Substitutions in a minibinder against a Paenibacillus GH127 protein

The target was the non-reducing end beta-L-arabinofuranosidase-like GH127 C-terminal domain-containing protein from Paenibacillus.

Target sequence, possibly a single domain of the protein: MPVLRMKGHPYVRQIYGKVALQRGPFVYCLEEVDNGAGLYQLRLPIGSQFEVQPDDQLHAGLNVIHASGERWTAAEGWEEHLYRSDSRWIKESAPLKFIPYFTWANRGLGEMSVWIEETLSEDV

Starting minibinder sequence: SYEIFDIIIFEFRDPDDPDAIGVLQMALKDDDGKSRAALFFFKDKNGKLYAKLYEDGEFTRFDLN

Modelled complex:
């Protein structure tokens, strides 16, 4: 079964530019325990490949999805500014782990997101 | 015995019926507070609703009239 990058209807502004992963009947999500805090900073490059693997620690018989992603953080210079015209992003490699949505919140409190911003895989 | 923990409205696929579309998932916690099961709700090509329960690695289908 392929991993699908699902997009929402273009009128739904809250998820515009984002995708959710789906494989068979399962909708996937990101959880903080796997990916670190600040899930909103994570990006899924358009060209990233997916590795589907079992995760017996999470749920026996279910697969998770791994991908090479990025974390985008703001460069310096926001300490005294709410808005700027000249901001820059610091982009760092970040491995991503997606779990079946229904399995979230088994491992304590934390952030969860079904949707992730999609981006180009390289600076070109 | 399960309790509903969370609900998502989403479109997803039934691998056993490519003409059906999934419309809703319910995350279910068991008596130990573990998310071990889910209900998946689908609409077939004729607009009829059915559900699948996922537990213990298996799906069980229920027709919803």
């Amino acid at each position: 079964m392929p991993v699908l990058r699902m997009k929402g209807h273009p009128y739904v502004r809250q998820i515009y530019g984002k995708v959710a992963l789906q494989r068979g009947p399962f909708v996937y999500c990101l959880e903080e325990v796997d990916n670190g805090a600040g899930l909103y900073q994570l990006r899924l490059p358009i060209g990233s490949q997916f590795e589907v693997q079992p995760d017996d620690q999470l749920h026996a018989g279910l697969n998770v999805i791994h991908a090479s992603g990025e974390r985008w953080t703001a460069a310096e210079g926001w300490e005294e500014h709410l808005y700027r015209s000249d901001s820059r992003w610091i982009k760092e490699s970040a491995p991503l782990k997606f779990i079946p949505y229904f399995t979230w919140a088994n491992r304590g409190l934390g952030e969860m997101s079904v949707w992730i911003e999609e981006t180009l895989s390289e600076d070109v | 015995s399960y309790e509903i923990f969370d609900i998502i409205i989403f479109e997803f696929r039934d691998p056993d019926d490519p003409d059906a579309i999934g419309v809703l998932q319910m995350a279910l916690k068991d008596d130990d507070g573990k998310s071990r099961a889910a209900l998946f709700f689908f609409k077939d090509k004729n607009g009829k609703l059915y559900a699948k329960l996922y537990e213990d690695g298996e799906f069980t289908r229920f027709d919803l009239n």

All structures and binding outcomes described here were computed predictions, not measurements.

1. The starting sequence served as the first working design, and K29P, in its second strand, made predicted affinity fall sharply. Lysine had only grazed target A105, yet the variant could not be placed reliably on the target. Proline lacks a backbone amide hydrogen and may have disrupted the strand.

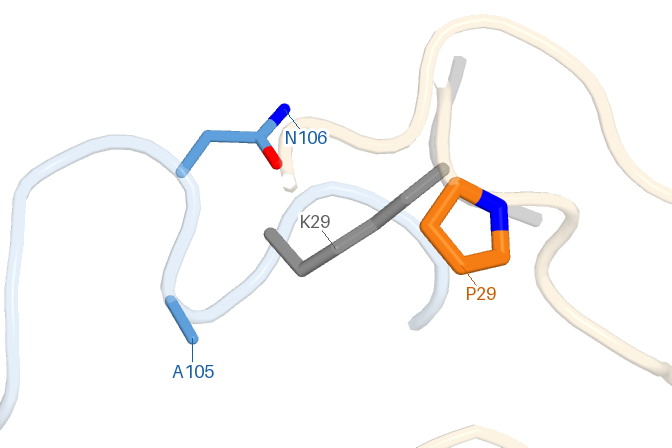
K29P near target A105 and N106, with the old side chain gray, the new one orange and target residues blue. The close-ups each come from a single predicted structure, whose polar contacts are dashed; the discussion ignores those that don't recur across predictions.

2. The loop substitution S35M was predicted to improve binding and entered the working design. Serine had rested against target T103; methionine lay against target A105 and N106 and kept the backbone hydrogen bond to N106. The longer nonpolar side chain probably covered more surface, outweighing the loss of binder R36's backbone hydrogen bond to target H59.

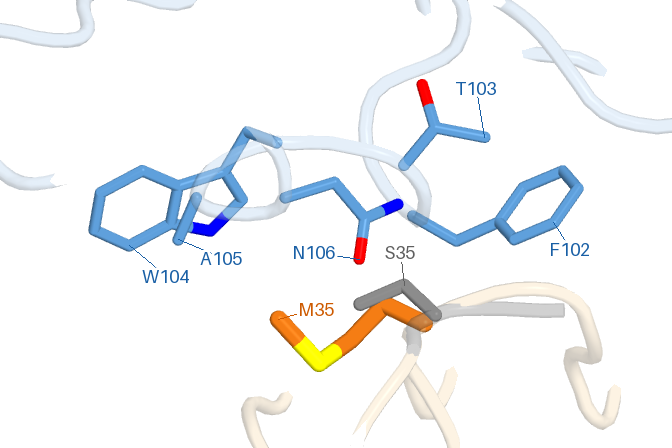
S35M beside the target segment from F102 to N106.

3. Q25Y, in the second strand, came out far behind in the prediction. Glutamine had touched target V27 and hydrogen-bonded to the backbone of target P25. Tyrosine lost that bond while reaching target Y101 and F102. Binder E11 also lost its bond to target Q22, and binder F12 and P15 left target P25, suggesting that the bulky ring displaced their loop.

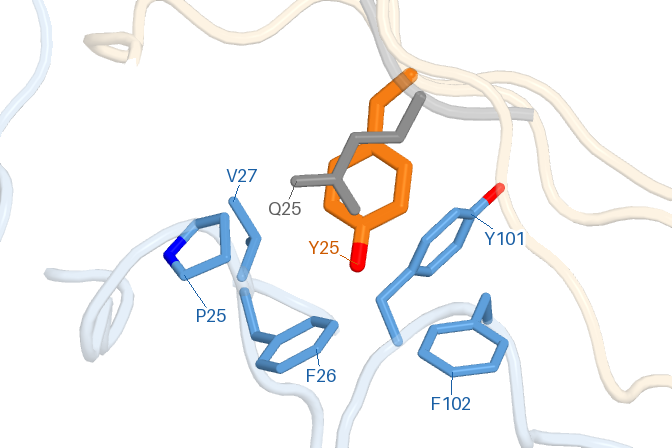
Q25Y among target P25, V27, Y101 and F102.

4. Together, F5I in the first strand and Q25N were computed to be strongly unfavorable, and no dependable binding arrangement emerged. Isoleucine removed the ring that had met target W104 and A105, while asparagine may have been too short to reach the backbone of target P25. Either substitution could have been responsible.

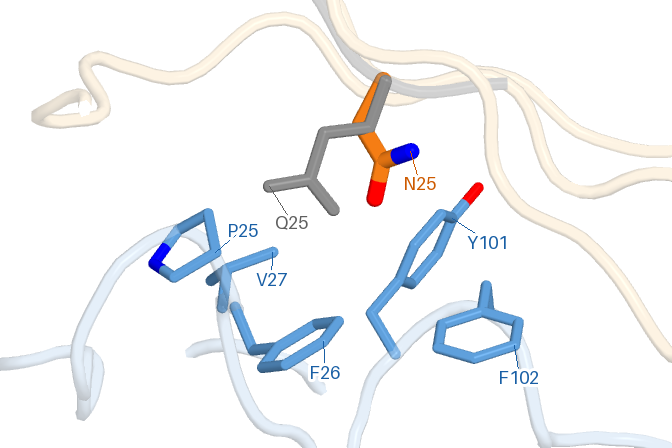
Q25N with target P25, V27, Y101 and F102.

5. Predicted affinity fell with F10H, in the loop after the first strand, and F59Y, in the fifth strand. Binder F10 had nestled among target M6, A20, V27 and W115; histidine kept only the last two and hydrogen-bonded to target Q22. Binder Y59 retained target P25 but lost F26. The new bond apparently did not repay the nonpolar contact lost across the two sites.

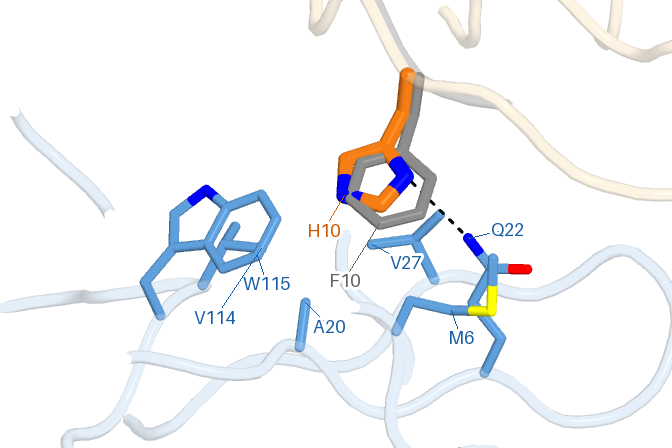
F10H among target M6, A20, Q22, V27 and W115.

6. The predicted effect of F10G with F12Y was strongly negative, and the variant's position on the target was uncertain. Glycine left no side chain for the hydrophobic patch around target M6 and W115 and may have loosened the loop. Tyrosine added a hydroxyl to a ring that had met target Q22 and P25, so the cause was not isolated.

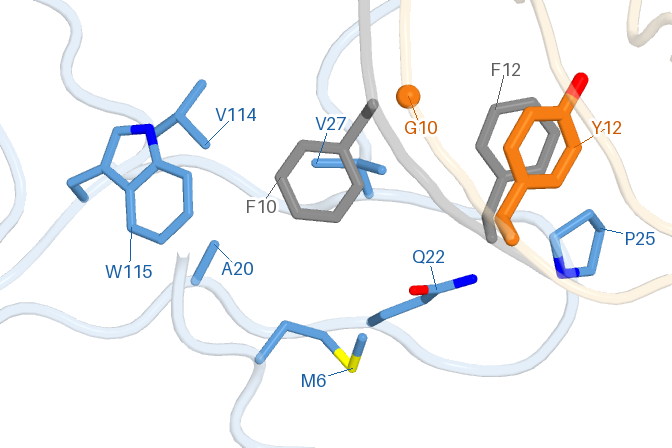
F10G and F12Y near target M6, Q22, P25 and W115.

7. E11D left predicted affinity about the same and was not retained. Both acidic loop residues hydrogen-bonded to target Q22 through their backbone, which probably explained why side-chain length mattered little.

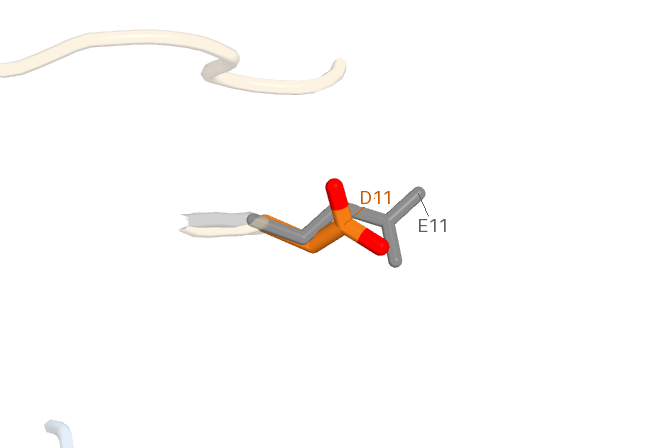
E11D, with no target residue near enough to be drawn.

8. I8L in the first strand, with F40Y in the third, came out ahead in the prediction, and both were carried forward. Leucine kept target Y101 and exchanged V114 for V27. Tyrosine traded nonpolar contact with target P25 and F26 for a hydrogen bond to the P25 backbone, while binder Q25 lost its own bond there and met target Y101. Neither substitution could be credited alone.

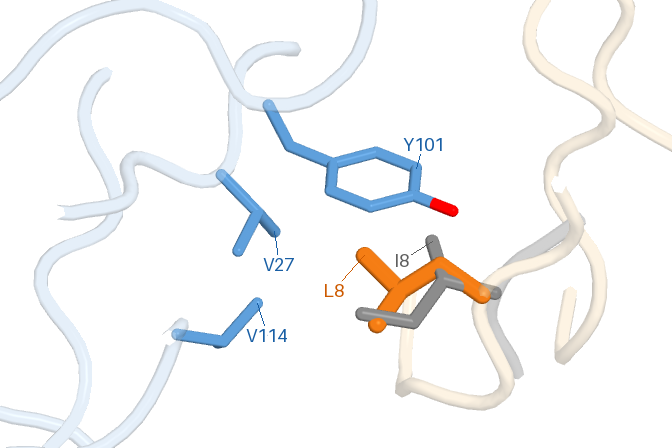
I8L among target V27, Y101 and V114.

9. The loop substitution K34I was computed to be roughly neutral, and lysine stayed. Lysine had only skimmed target N106, and isoleucine did little more at target H59 and N106, apparently finding little surface to bury.

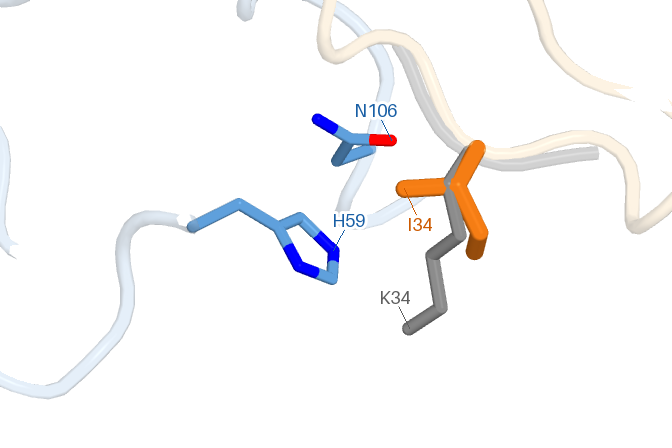
K34I near target H59 and N106.

10. With F10M, predicted affinity rose, and the variant became the working design. Methionine kept target M6, V27 and W115 but gave up A20 and Q22. Binder R13 reached target M6 and replaced binder E11 in bonding to target Q22 through its backbone; binder L8 gained target V114. A flexible hydrophobic side chain may have let the loop settle better, although binder Y40 and D56 lost hydrogen bonds to target P25 and H59, respectively.

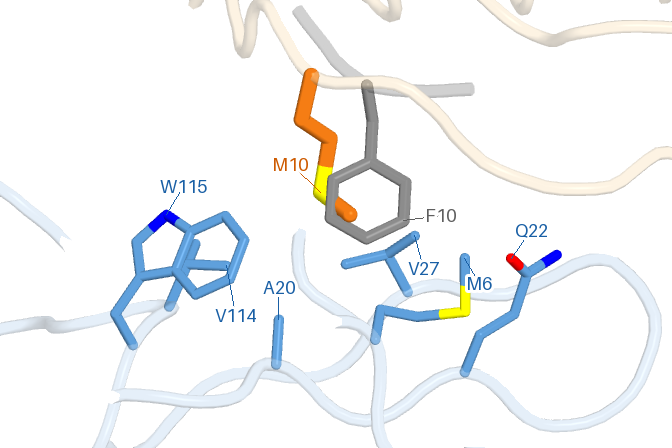
F10M among target M6, A20, Q22, V27 and W115.

11. D6F in the first strand, combined with K34E, was predicted to impair binding severely and gave no credible complex. Aspartate had hydrogen-bonded to target Y101 and W104, which a phenylalanine side chain cannot do. That loss was a plausible cause, but the charge reversal beside target H59 could also have contributed.

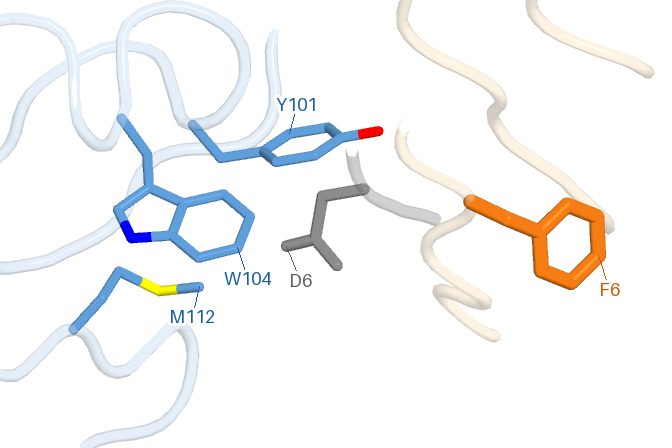
D6F beside target Y101, W104 and M112.

12. Q25Y, repeated on the current working design, was computed to be strongly unfavorable. Tyrosine kept glutamine's contacts with target V27 and Y101 and added F102, but binder R13 no longer lay against target M6 and Q22. Glutamine's bond to target P25 was already absent, so crowding that disturbed the loop better explained both tyrosine variants.

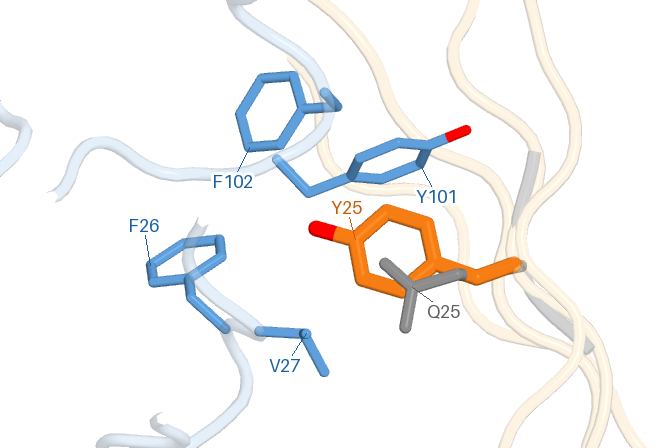
Q25Y among target F26, V27, Y101 and F102.

13. A37Y, in the third strand, came out about level in the prediction and was not kept. Alanine and tyrosine alike only brushed target F102, suggesting that this side chain pointed largely away from the interface.

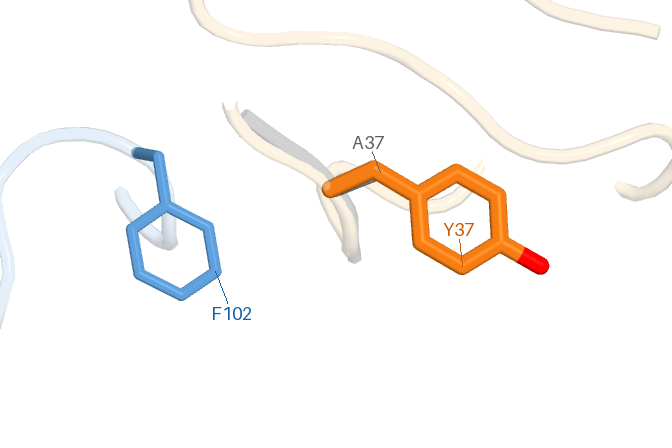
A37Y near target F102.

14. F5M had a large negative predicted effect. Phenylalanine had leaned on target W104 and A105, whereas methionine found no consistent partner, and binder M35 also lost target A105. This site appeared to need a flat, rigid ring, a reading consistent with the earlier variant containing F5I.

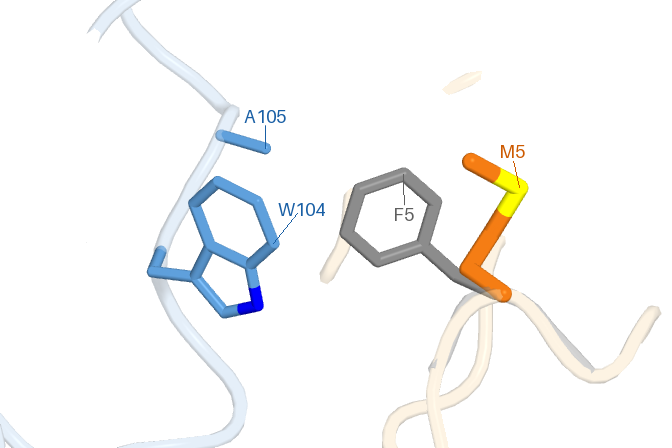
F5M beside target W104 and A105.

15. Predicted affinity fell steeply with M10Y and K34Q. Glutamine preserved the contact with target H59, and tyrosine kept target M6, V27 and W115 while hydrogen-bonding to Q22. However, binder R13 lost target M6 and its backbone bond to Q22, and binder L8 lost target V27. Tyrosine may have competed with binder R13, though its effect was not separated from that of K34Q.

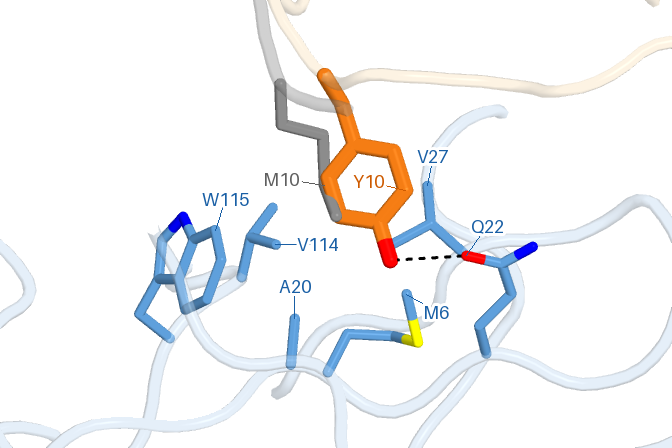
M10Y among target M6, Q22, V27 and W115.

16. R36K, in the third strand, scarcely changed predicted affinity, so arginine remained. Both long, positively charged side chains lay against target H59, and either seemed adequate there.

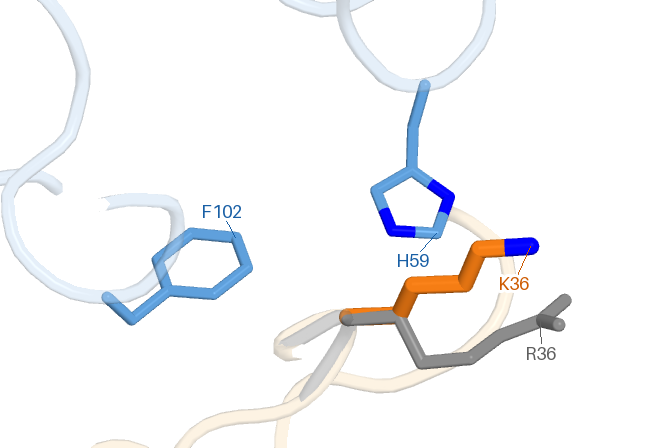
R36K near target H59 and F102.

17. The first-strand pair I7A and L8F came out far behind in the prediction. Alanine preserved the backbone hydrogen bond to target Y101, while phenylalanine kept target Y101 and V114 and exchanged V27 for W115. These contacts did not clearly explain the drop; the ring may have fitted poorly, or alanine may have weakened the strand.

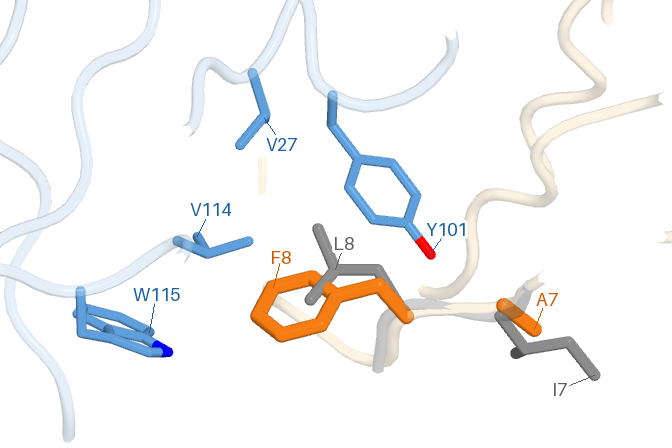
I7A and L8F with target V27, Y101, V114 and W115.

18. F12H with Y40R was predicted to impair binding greatly, leaving no trustworthy placement. Binder F12 had covered target V27, and binder Y40 had sat at the edge of target P25, F26 and F102. Both substitutions brought more polar groups toward a nonpolar surface, and either might have been poorly tolerated.

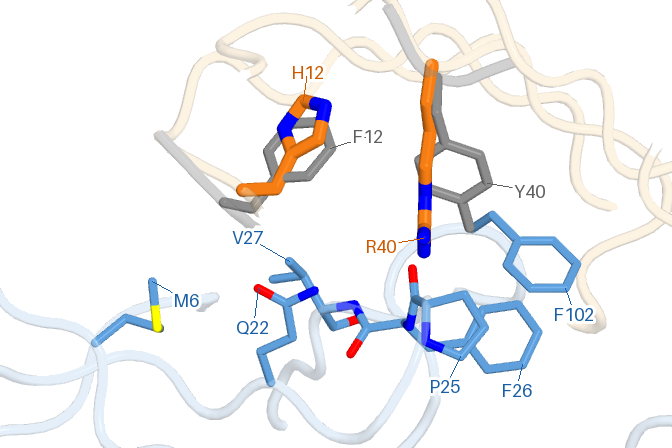
F12H and Y40R, overlaid on the earlier design's pose, near target P25, F26, V27 and F102.

19. The reversion Y40F had a negative predicted effect, and tyrosine stayed. Phenylalanine met target F26 more fully than tyrosine had, but binder R13, Q25 and K34 lost contact with target M6, Y101 and H59, respectively. Since tyrosine's bond to target P25 had already disappeared, its hydroxyl may have helped indirectly, by positioning the binder.

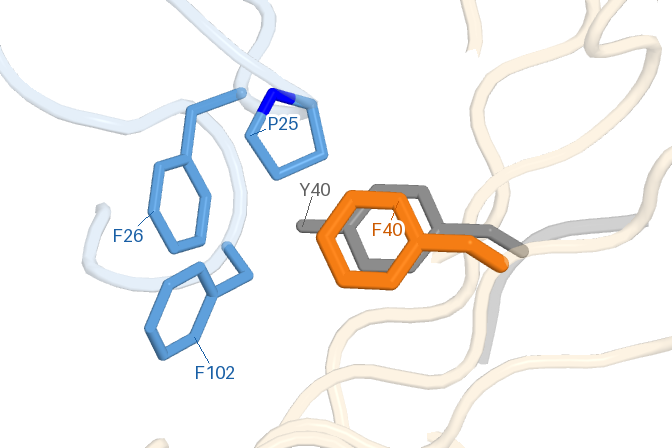
Y40F beside target P25, F26 and F102.

The best design overall was variant 10, which carried I8L, F10M, S35M and F40Y. It came out far ahead of the start in the prediction, with a confidently modelled interface.

Final sequence: SYEIFDILIMEFRDPDDPDAIGVLQMALKDDDGKMRAALYFFKDKNGKLYAKLYEDGEFTRFDLN

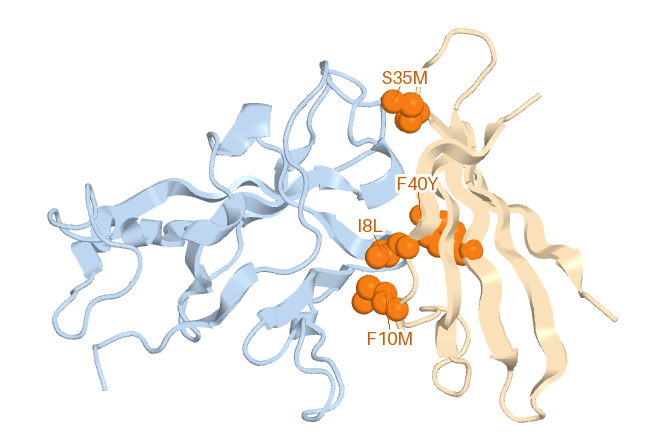
The whole final complex, with the target pale blue, the binder pale orange and side chains that differ from the start as orange spheres.

The predictions favored a first strand with an aromatic F5 against target W104 and A105, D6 hydrogen-bonded to target Y101 and W104, and the I7 backbone bonded to target Y101. Binder L8 and M10 covered the hydrophobic patch of target M6, V27, V114 and W115, with flexible methionine preferred to phenylalanine at position 10. The predictions also favored glutamine at binder position 25, tyrosine at 40, and methionine at 35, beside target T103, A105 and N106. Small binder residues A27 and A38 and aromatic Y54 and F59 covered the surface around target P25, F26 and F102, though none was varied alone.

Binder positions 11, 34, 36 and 37 tolerated the single substitutions tried. The clearest changes to avoid were proline at 29, tyrosine at 25, methionine at 5 and phenylalanine at 40. Paired substitutions argued less directly against removing binder D6, placing glycine or a polar ring at 10, enlarging 8 to phenylalanine, or putting a charge at 40. An added contact or hydrogen bond did not by itself raise predicted affinity; the predictions appeared to favor side chains that fitted while leaving the loop after the first strand seated near target M6 and Q22.